# A helical minibinder against a bacterial nucleotidyltransferase family protein

A phenylalanine on a surface loop was the most distinctive residue of this site on a bacterial nucleotidyltransferase family protein. Around it lay aromatic, proline and aliphatic side chains, bordered by charged ones. All structures and outcomes described here were computed, and none was checked by experiment.

Target sequence: MPEFDDLGNLPPGVHGATWDEIVRRFGWTSRRRDLLAGLKVALGPLREAGCRRVFVNGSFVTDKNEPGDIDVAWDPIDVDVDRLLEVEPVFGVFADGRAAQKAKFGCEFFPSSVAADLVGNTFVEFFQLDKETEAEKGIVALDL

Starting binder, 64 residues: MLSLKGLSKEDFLLLTEAVNVLEKGRMSKEKVSILMKYLIGRLKDEKVKKYVEELFEEYMRENQ

Predicted structure:
Amino acid sequence: MPEFDDLGNLPPGVHGATWDEIVRRFGWTSRRRDLLAGLKVALGPLREAGCRRVFVNGSFVTDKNEPGDIDVAWDPIDVDVDRLLEVEPVFGVFADGRAAQKAKFGCEFFPSSVAADLVGNTFVEFFQLDKETEAEKGIVALDL
Amino acid sequence: MLSLKGLSKEDFLLLTEAVNVLEKGRMSKEKVSILMKYLIGRLKDEKVKKYVEELFEEYMRENQ
């Protein structure tokens, strides 16, 4: 996985990593290790529901020592949402800035925009018009 | 309070994106309004649609 750039970000692109690589790369403080422990637990329901891939992003994948949470975009393409919500209802609780998600797992969860074919390509195009200016930093992909 | 039991996958994804636009969007109020109207128009479940409409109305009041 590449070094952080001068702004403290990963270089642009999607950087694939194993779980062990993510722990070694991003677990340098006790806060970060606590967040990783929560994320590890949250991957169980996602796998159970058929999720094949997540993208880890936000301040957690920067050089910040004390990120507040982990931003997790889960790929919905093969996911049974009814099963996901049955196994772990918190994935459907968005109130108060996803406070319940943060309290239980240290994460904020949302479907990945990369798999917008489930909701139509126009949905992806609409959001991507603003995304071009933000393509200067990288995110991490984890296969489940 | 909002029950998501039996909600279609499409409506669940639209709901989550709508919440994202209101809470995580780094867009102008004008763009937020355009996106929210589009997302609300796509939602089929009436309870979810009403919930999202209420969130959008509150956003517009707070960001005047």
């Amino acid at each position: 996985m590449p070094e952080f750039d001068d702004l403290g970000n990963l270089p642009p692109g999607v950087h694939g990593a194993t779980w062990d690589e993510i722990v070694r790369r991003f677990g340098w403080t006790s806060r970060r290790r606590d967040l990783l422990a929560g994320l590890k637990v949250a991957l169980g329901p996602l796998r159970e529901a058929g999720c094949r891939r997540v993208f880890v992003n936000g301040s957690f994948v920067t050089d910040k020592n004390e990120p507040g949470d982990i931003d997790v975009a889960w790929d919905p393409i093969d996911v049974d949402v009814d099963r996901l919500l049955e196994v772990e209802p918190v994935f459907g609780v968005f109130a108060d800035g996803r406070a319940a998600q943060k309290a239980k797992f240290g994460c904020e969860f949302f479907p990945s925009s990369v798999a917008a074919d489930l909701v139509g390509n126009t949905f992806v195009e609409f959001f991507q018009l603003d995304k071009e200016t933000e393509a200067e930093k990288g995110i991490v992909a984890l296969d489940l | 309070m909002l029950s998501l039991k039996g909600l279609s996958k499409e409506d669940f994804l639209l709901l989550t994106e709508a919440v994202n636009v209101l809470e995580k969007g780094r867009m102008s109020k004008e763009k937020v309004s355009i996106l929210m109207k589009y997302l609300i128009g796509r939602l089929k479940d009436e309870k979810v649609k009403k919930y999202v409409e209420e969130l959008f109305e509150e956003y517009m009041r707070e960001n005047q």

Helix 1 of the binder lay across the site, with F12, L15, T16 and V19 against the loop phenylalanine, target F94. Binder K9 hydrogen-bonded to the backbone of target P76 and V79, and binder N20 to target R98. Each variant was made by mutating the running best, initially this starting binder.

## Helix 1 and its flanks

E23K with L35I left predicted binding about the same. Binder E23 had only grazed target F94, G97 and R98, as L35 had target F127, and neither replacement held a lasting contact. Both positions appeared peripheral in this pose, and the mutations were not kept.

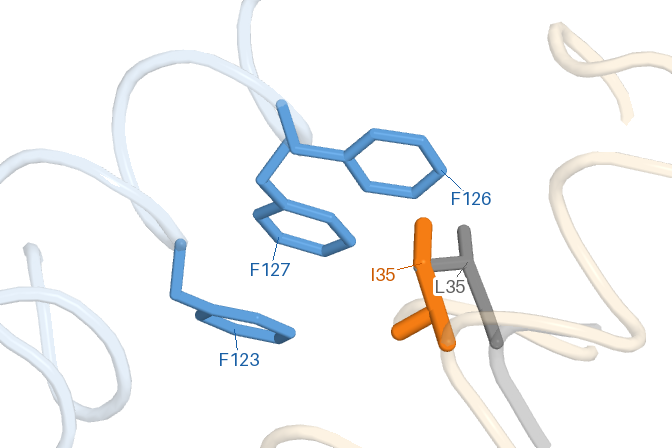
Binder L35I is shown near target F123, F126 and F127, with the old side chain in gray, the new one in orange and target residues in blue. These views use one predicted model apiece and draw its polar contacts as dashes; only those that persist from model to model count as bonds in the text.

The L7H variant underperformed in silico. Binder L7, in the loop before helix 1, had brushed target D82, and with histidine the binder could not be placed reliably. So faint a contact did not explain the loss.

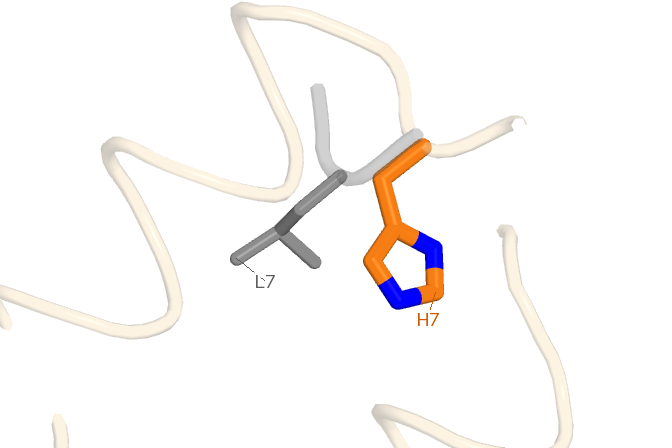
Binder L7H is shown with no target residue close enough to be drawn.

L13A with V19K was less likely to bind, by the model. Binder L13 had rested on target P76 and P111, and V19 on target F94; the variant had no dependable pose. Removing nonpolar surface and putting a charge beside an aromatic ring were both plausible causes.

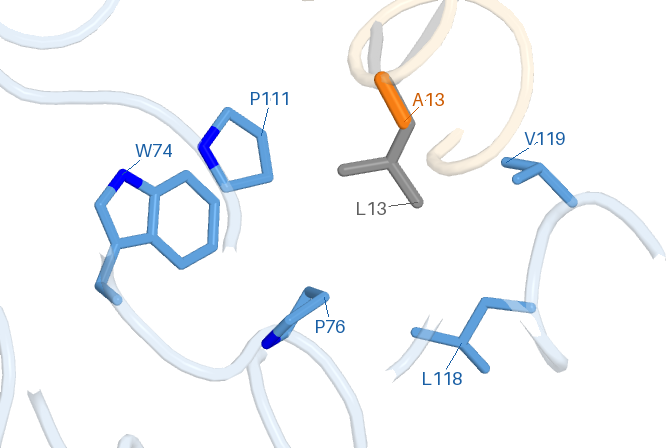
Binder L13A is laid onto the earlier pose, near target W74, P76 and P111.

Together, L15K and L35F were predicted to weaken binding. Binder L15 had lain against target F94, while L35 on helix 2 had skimmed target F127. The new placement was uncertain. Lysine may have suited F94 poorly, although the larger ring at position 35 could also have contributed.

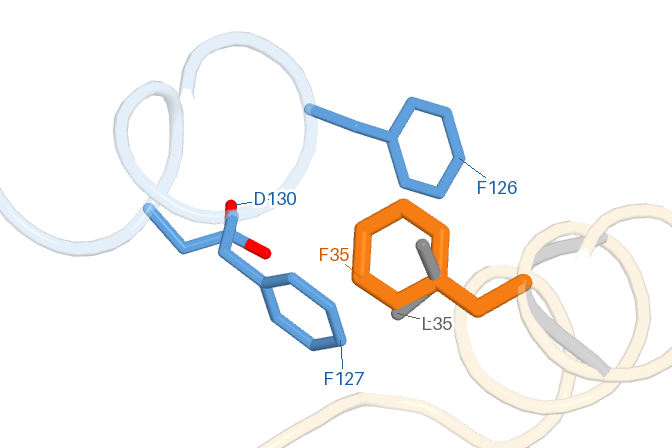
Binder L35F is laid onto the earlier pose, near target F126, F127 and D130.

N20I outperformed the starting binder in silico by a wide margin and became the running best. The asparagine had hydrogen-bonded to target R98 and touched F110, whereas isoleucine packed against target R98, F110 and F123. The binder shifted, bringing its L13 onto target W74, E17 onto V114 and V19 onto R98. A branched hydrocarbon apparently served this aromatic patch better than a polar amide, even at the price of a hydrogen bond.

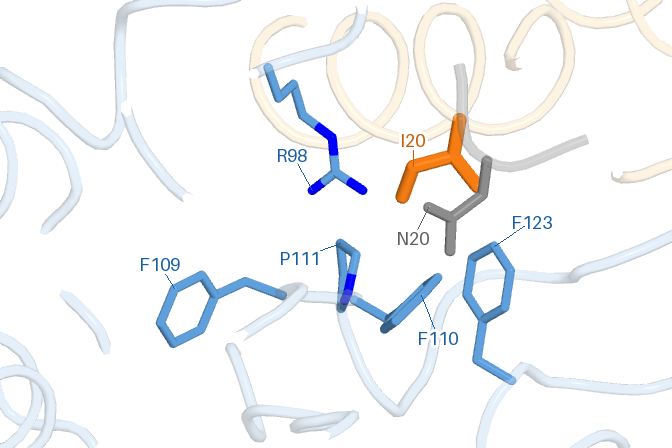
Binder N20I is shown with target R98, F110 and F123.

The combination of L14I, M27P and L35K was about as likely to bind as the running best, by the model, and was set aside. Binder position 14 had no stable contact either way, and proline gave up a marginal one between M27 and target A116. L35 had packed against target L118, which lysine only brushed. The pose shifted, and gains along helix 1 may have offset the losses.

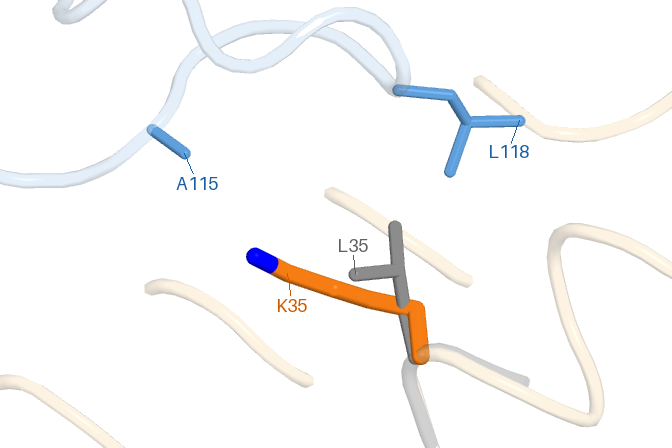
Binder L35K is shown near target A115 and L118, with the old binder laid onto the new pose.

## Around target F94 and P111

F12V with E23H was predicted to weaken binding sharply. Binder F12 had sat among target W74, V81, L85 and F94, and E23 by now formed a salt bridge with target R98. No reliable pose emerged. Valine was probably too small for the hydrophobic pocket, and histidine lacked the negative charge, but the two effects were not separated.

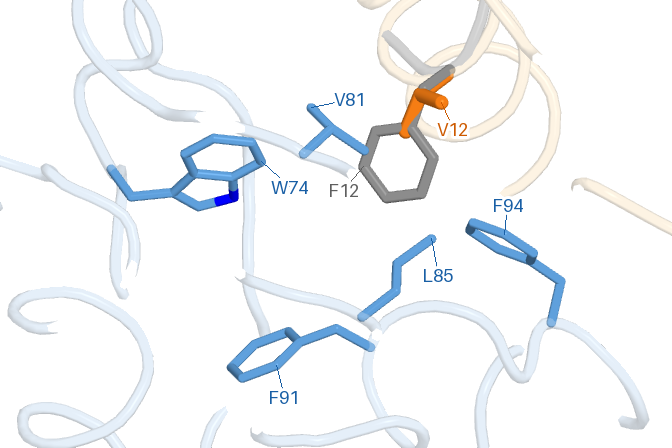
Binder F12V is laid onto the earlier pose, among target W74, V81, L85 and F94.

With V19Y, the binder underperformed in silico. Valine had touched target F94 and R98; tyrosine kept F94 but met A95 in place of R98. Binder L15 also left target F94, and I20 left R98, suggesting that the large ring disturbed neighboring packing.

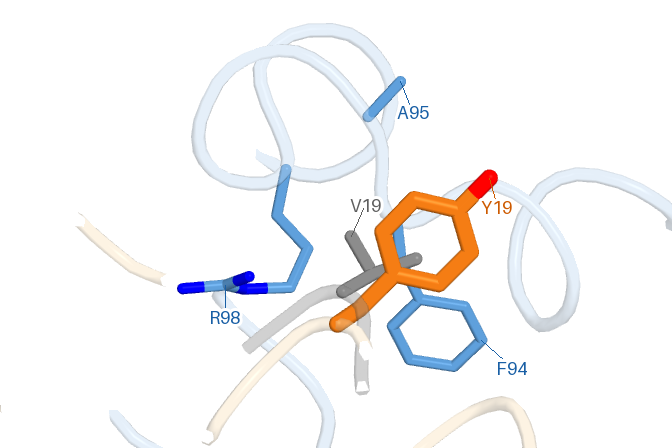
Binder V19Y is shown with target F94, A95 and R98.

By the model, T16A with D45N was less likely to bind. Alanine still reached target F94 and P111, as threonine had, and binder loop position 45 made no lasting contact in either form. The pose moved, however, and binder V19 and I20 lost target R98. The smaller side chain may have seated helix 1 less well.

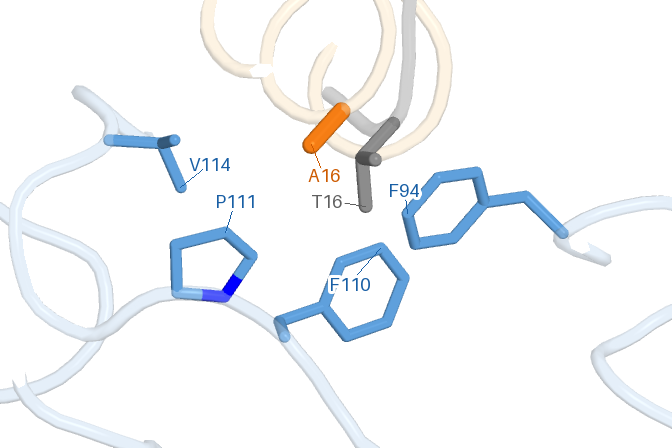
Binder T16A is shown with target F94, F110, P111 and V114.

L13M with T16L greatly underperformed in silico. Binder L13 had fitted against target W74, P76, P111 and V114, and T16 against target F94 and P111. The variant could not be positioned with confidence. This closely packed face of helix 1 may have had little room for longer side chains.

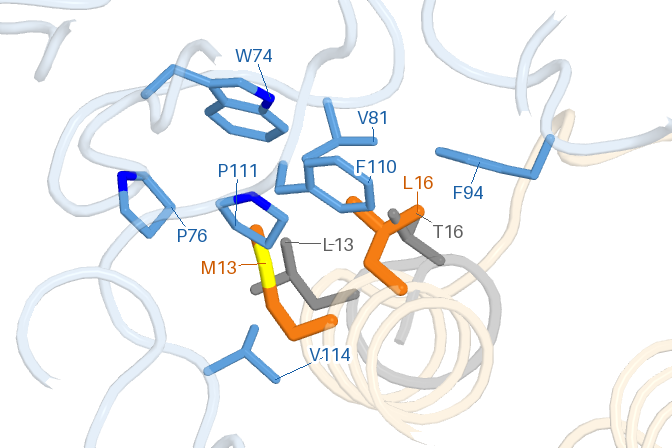
Binder L13M and T16L are shown with target W74, P76, F94 and P111.

## The edges at target L118 and D82

V19T, S28N and K31R together were predicted to strengthen binding, and all were carried forward. Binder T19 retained target F94 but lost R98. In the loop between the helices, N28 reached target L118, whereas serine had lacked a steady partner. On helix 2, K31 had grazed target D117, while arginine lay against target L118 and hydrogen-bonded to its backbone. A firmer hold on that target loop was a likely explanation, though no mutation was tested alone.

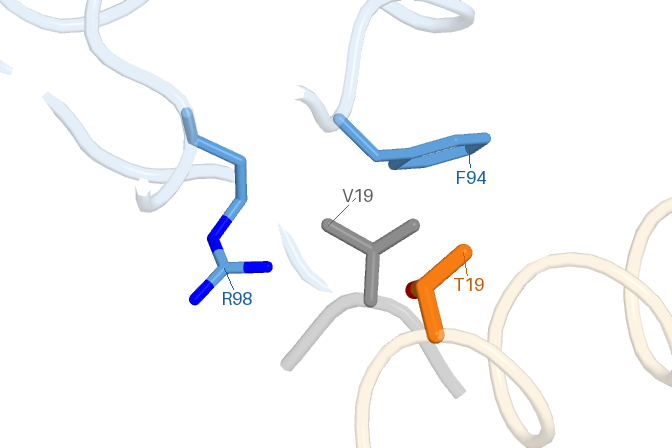
Binder V19T is shown with target F94 and R98.

K5E made the binder far less likely to bind, by the model. Binder K5 had only lightly touched target D82, and glutamate found no stable partner. The pose shifted, and the backbone hydrogen bond from binder G6 to target D82 disappeared. Repulsion between the acidic side chains may have displaced the binder's N-terminal loop.

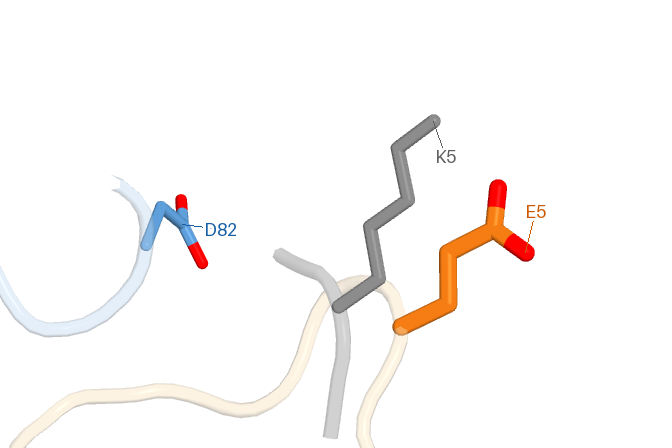
Binder K5E is shown with target D82.

## The hydrophobic center and its rim

F12M alone was predicted to weaken binding substantially. The phenylalanine had occupied the pocket lined by target W74, V81, L85 and F94, and the methionine variant had no trustworthy placement. Because methionine is also nonpolar, the pocket seemed to need the breadth and rigidity of the ring.

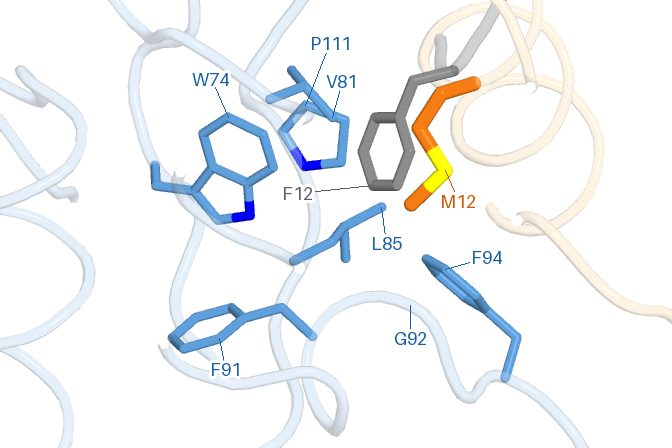
Binder F12M is shown with target W74, V81, L85 and F94.

The variant carrying L7I and S33I outperformed the running best in silico and replaced it. Binder L7 had grazed target D82, and isoleucine lightly touched V81 and L85 as well. Position 33 on helix 2 had no lasting target contact before or after, while binder V21 gained target L118. These modest changes did not clearly explain the improvement.

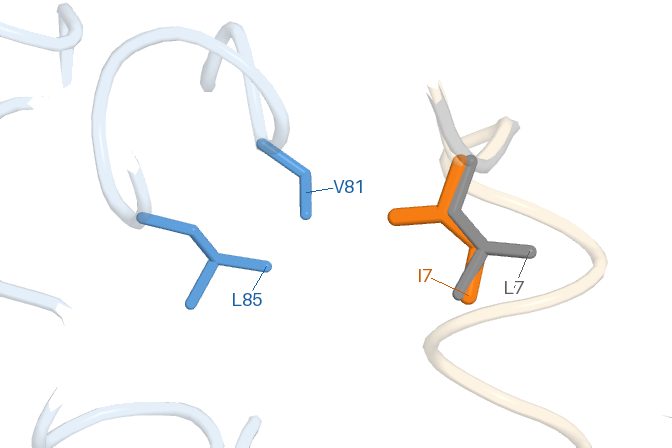
Binder L7I is shown with target V81 and L85.

K5Y with K24M was less likely to bind, by the model. Tyrosine skimmed target D82 just as lysine had. At the end of helix 1, K24 had brushed target A116 and L118, whereas methionine settled against A116 and D117. Binder V21, N28 and R31 lost their packing against target L118, a cost that a new contact from binder V32 perhaps did not offset.

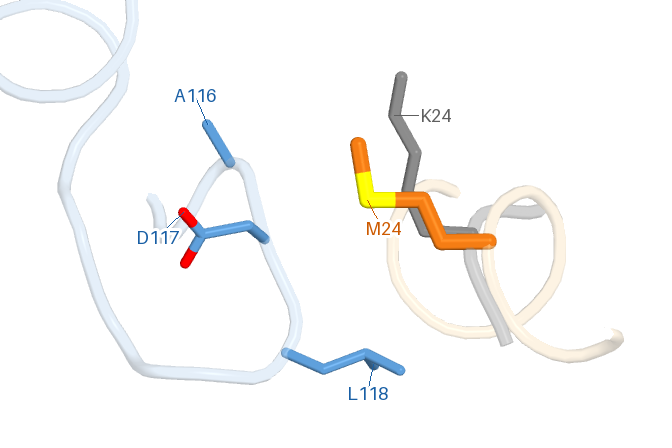
Binder K24M is shown with target A116, D117 and L118.

Combining L4M, I20Y and L35V gave a variant that underperformed badly in silico. Methionine kept leucine's contact with target L85 and added G92 and F94. Tyrosine retained target F110 and F123 but exchanged A116 for F127, and valine lost target L118. The pose shifted, breaking the bond from binder G6 to target D82. The bulk at position 20 may have moved helix 1, although that mutation was not isolated.

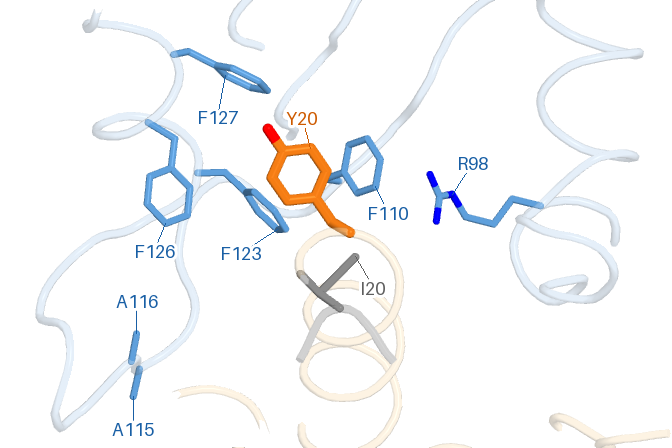
Binder I20Y is shown with target F110, A116, F123 and F127.

T16S, E17V and E23A were jointly predicted to weaken binding. Serine kept target F94 and P111 and gained a backbone hydrogen bond to R98, but lost V114. Valine retained target V114 and traded A115 for P111 and F123, while alanine removed the salt bridge to R98. In the shifted pose, binder G6 lost target D82 and binder V21 lost target L118. The new contacts apparently did not compensate.

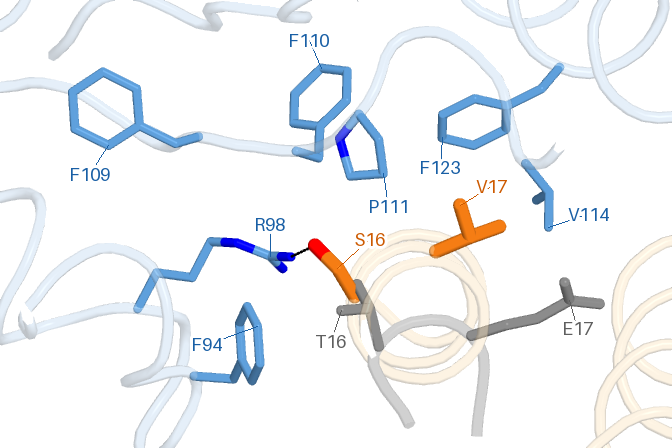
Binder T16S and E17V are shown with target F94, R98, P111, V114 and F123.

With I7S, E23D and K24V, the binder underperformed in silico. Serine still grazed target D82 but gave up the light contacts with V81 and L85. Aspartate preserved the salt bridge to target R98, and valine rested on target L118, which lysine had only brushed. Binder G6, K9 and F12 each lost a contact, so the N-terminal end of the interface may have loosened.

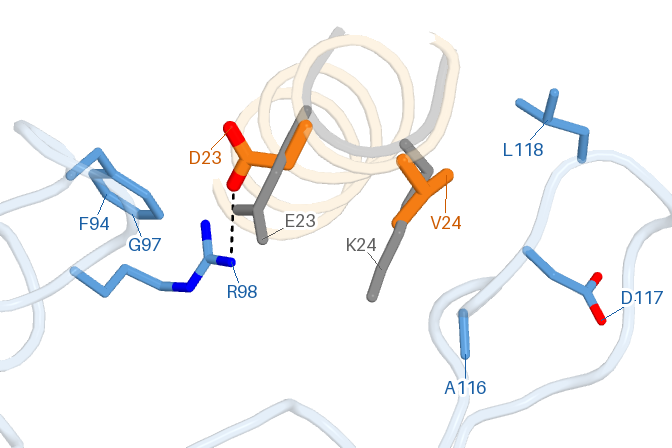
Binder K24V and E23D are shown with target R98, A116 and L118.

The F12I, T16S and G25L variant was much less likely to bind, by the model. Of the pocket that had surrounded binder F12, isoleucine reached only target V81. Serine lost target V114 and hydrogen-bonded to R98. In the loop, G25 had grazed target L118, whereas leucine met F126, and the pose shifted. An underfilled pocket was a plausible cause, consistent with the other replacements of F12.

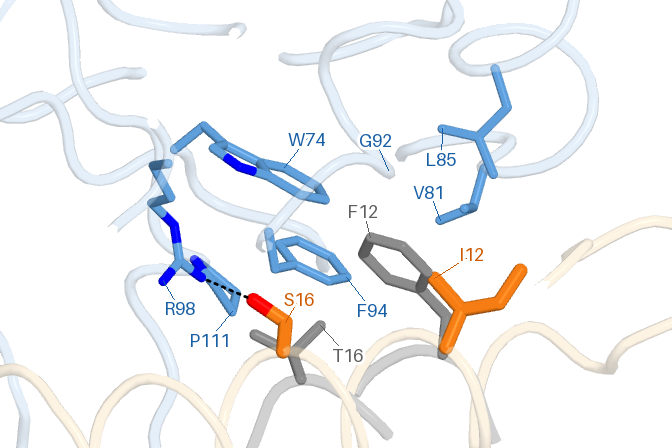
Binder F12I and T16S are shown with target W74, V81, F94, R98 and P111.

## The interface as a whole

The best design overall carried L7I, V19T, N20I, S28N, K31R and S33I. It far outperformed the starting binder in silico, and its interface was predicted with confidence.

Final binder: MLSLKGISKEDFLLLTEATIVLEKGRMNKERVIILMKYLIGRLKDEKVKKYVEELFEEYMRENQ

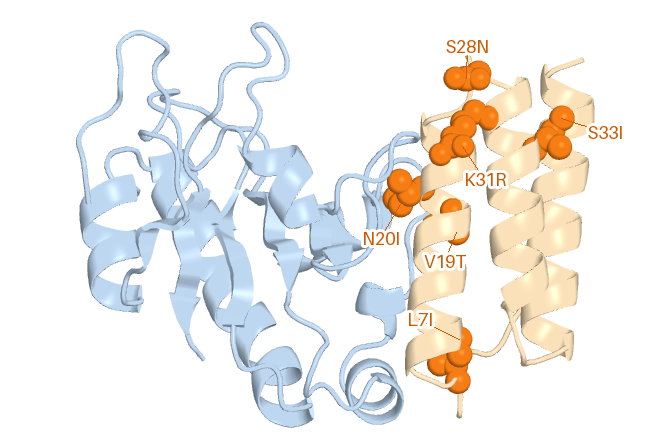
The whole final complex is shown with the target in pale blue, the binder in pale orange and side chains that differ from the start as orange spheres.

The predictions favored a closely fitted, mostly nonpolar face on helix 1. Binder position 12 called for phenylalanine in the pocket of target W74, V81, L85 and F94, and position 20 for a branched aliphatic residue against target F110 and F123. Between them, leucine at 13 and threonine at 16 covered target P111 and V114, while position 19 suited a small, branched residue. At the rim, the favored design used K9 to hydrogen-bond to the backbone of target P76, I77 and V79, the G6 backbone to reach target D82, and acidic E23 to pair with target R98. Binder V21, N28, R31 and L35 gathered around target L118.

The predictions disfavored methionine at binder position 12, glutamate at 5 beside target D82, histidine at 7 and tyrosine at 19. Variants with other replacements at 12, resized side chains at 13 or 16, tyrosine at 20 or lysine facing target F94 also underperformed in silico, although those changes were examined only alongside other mutations.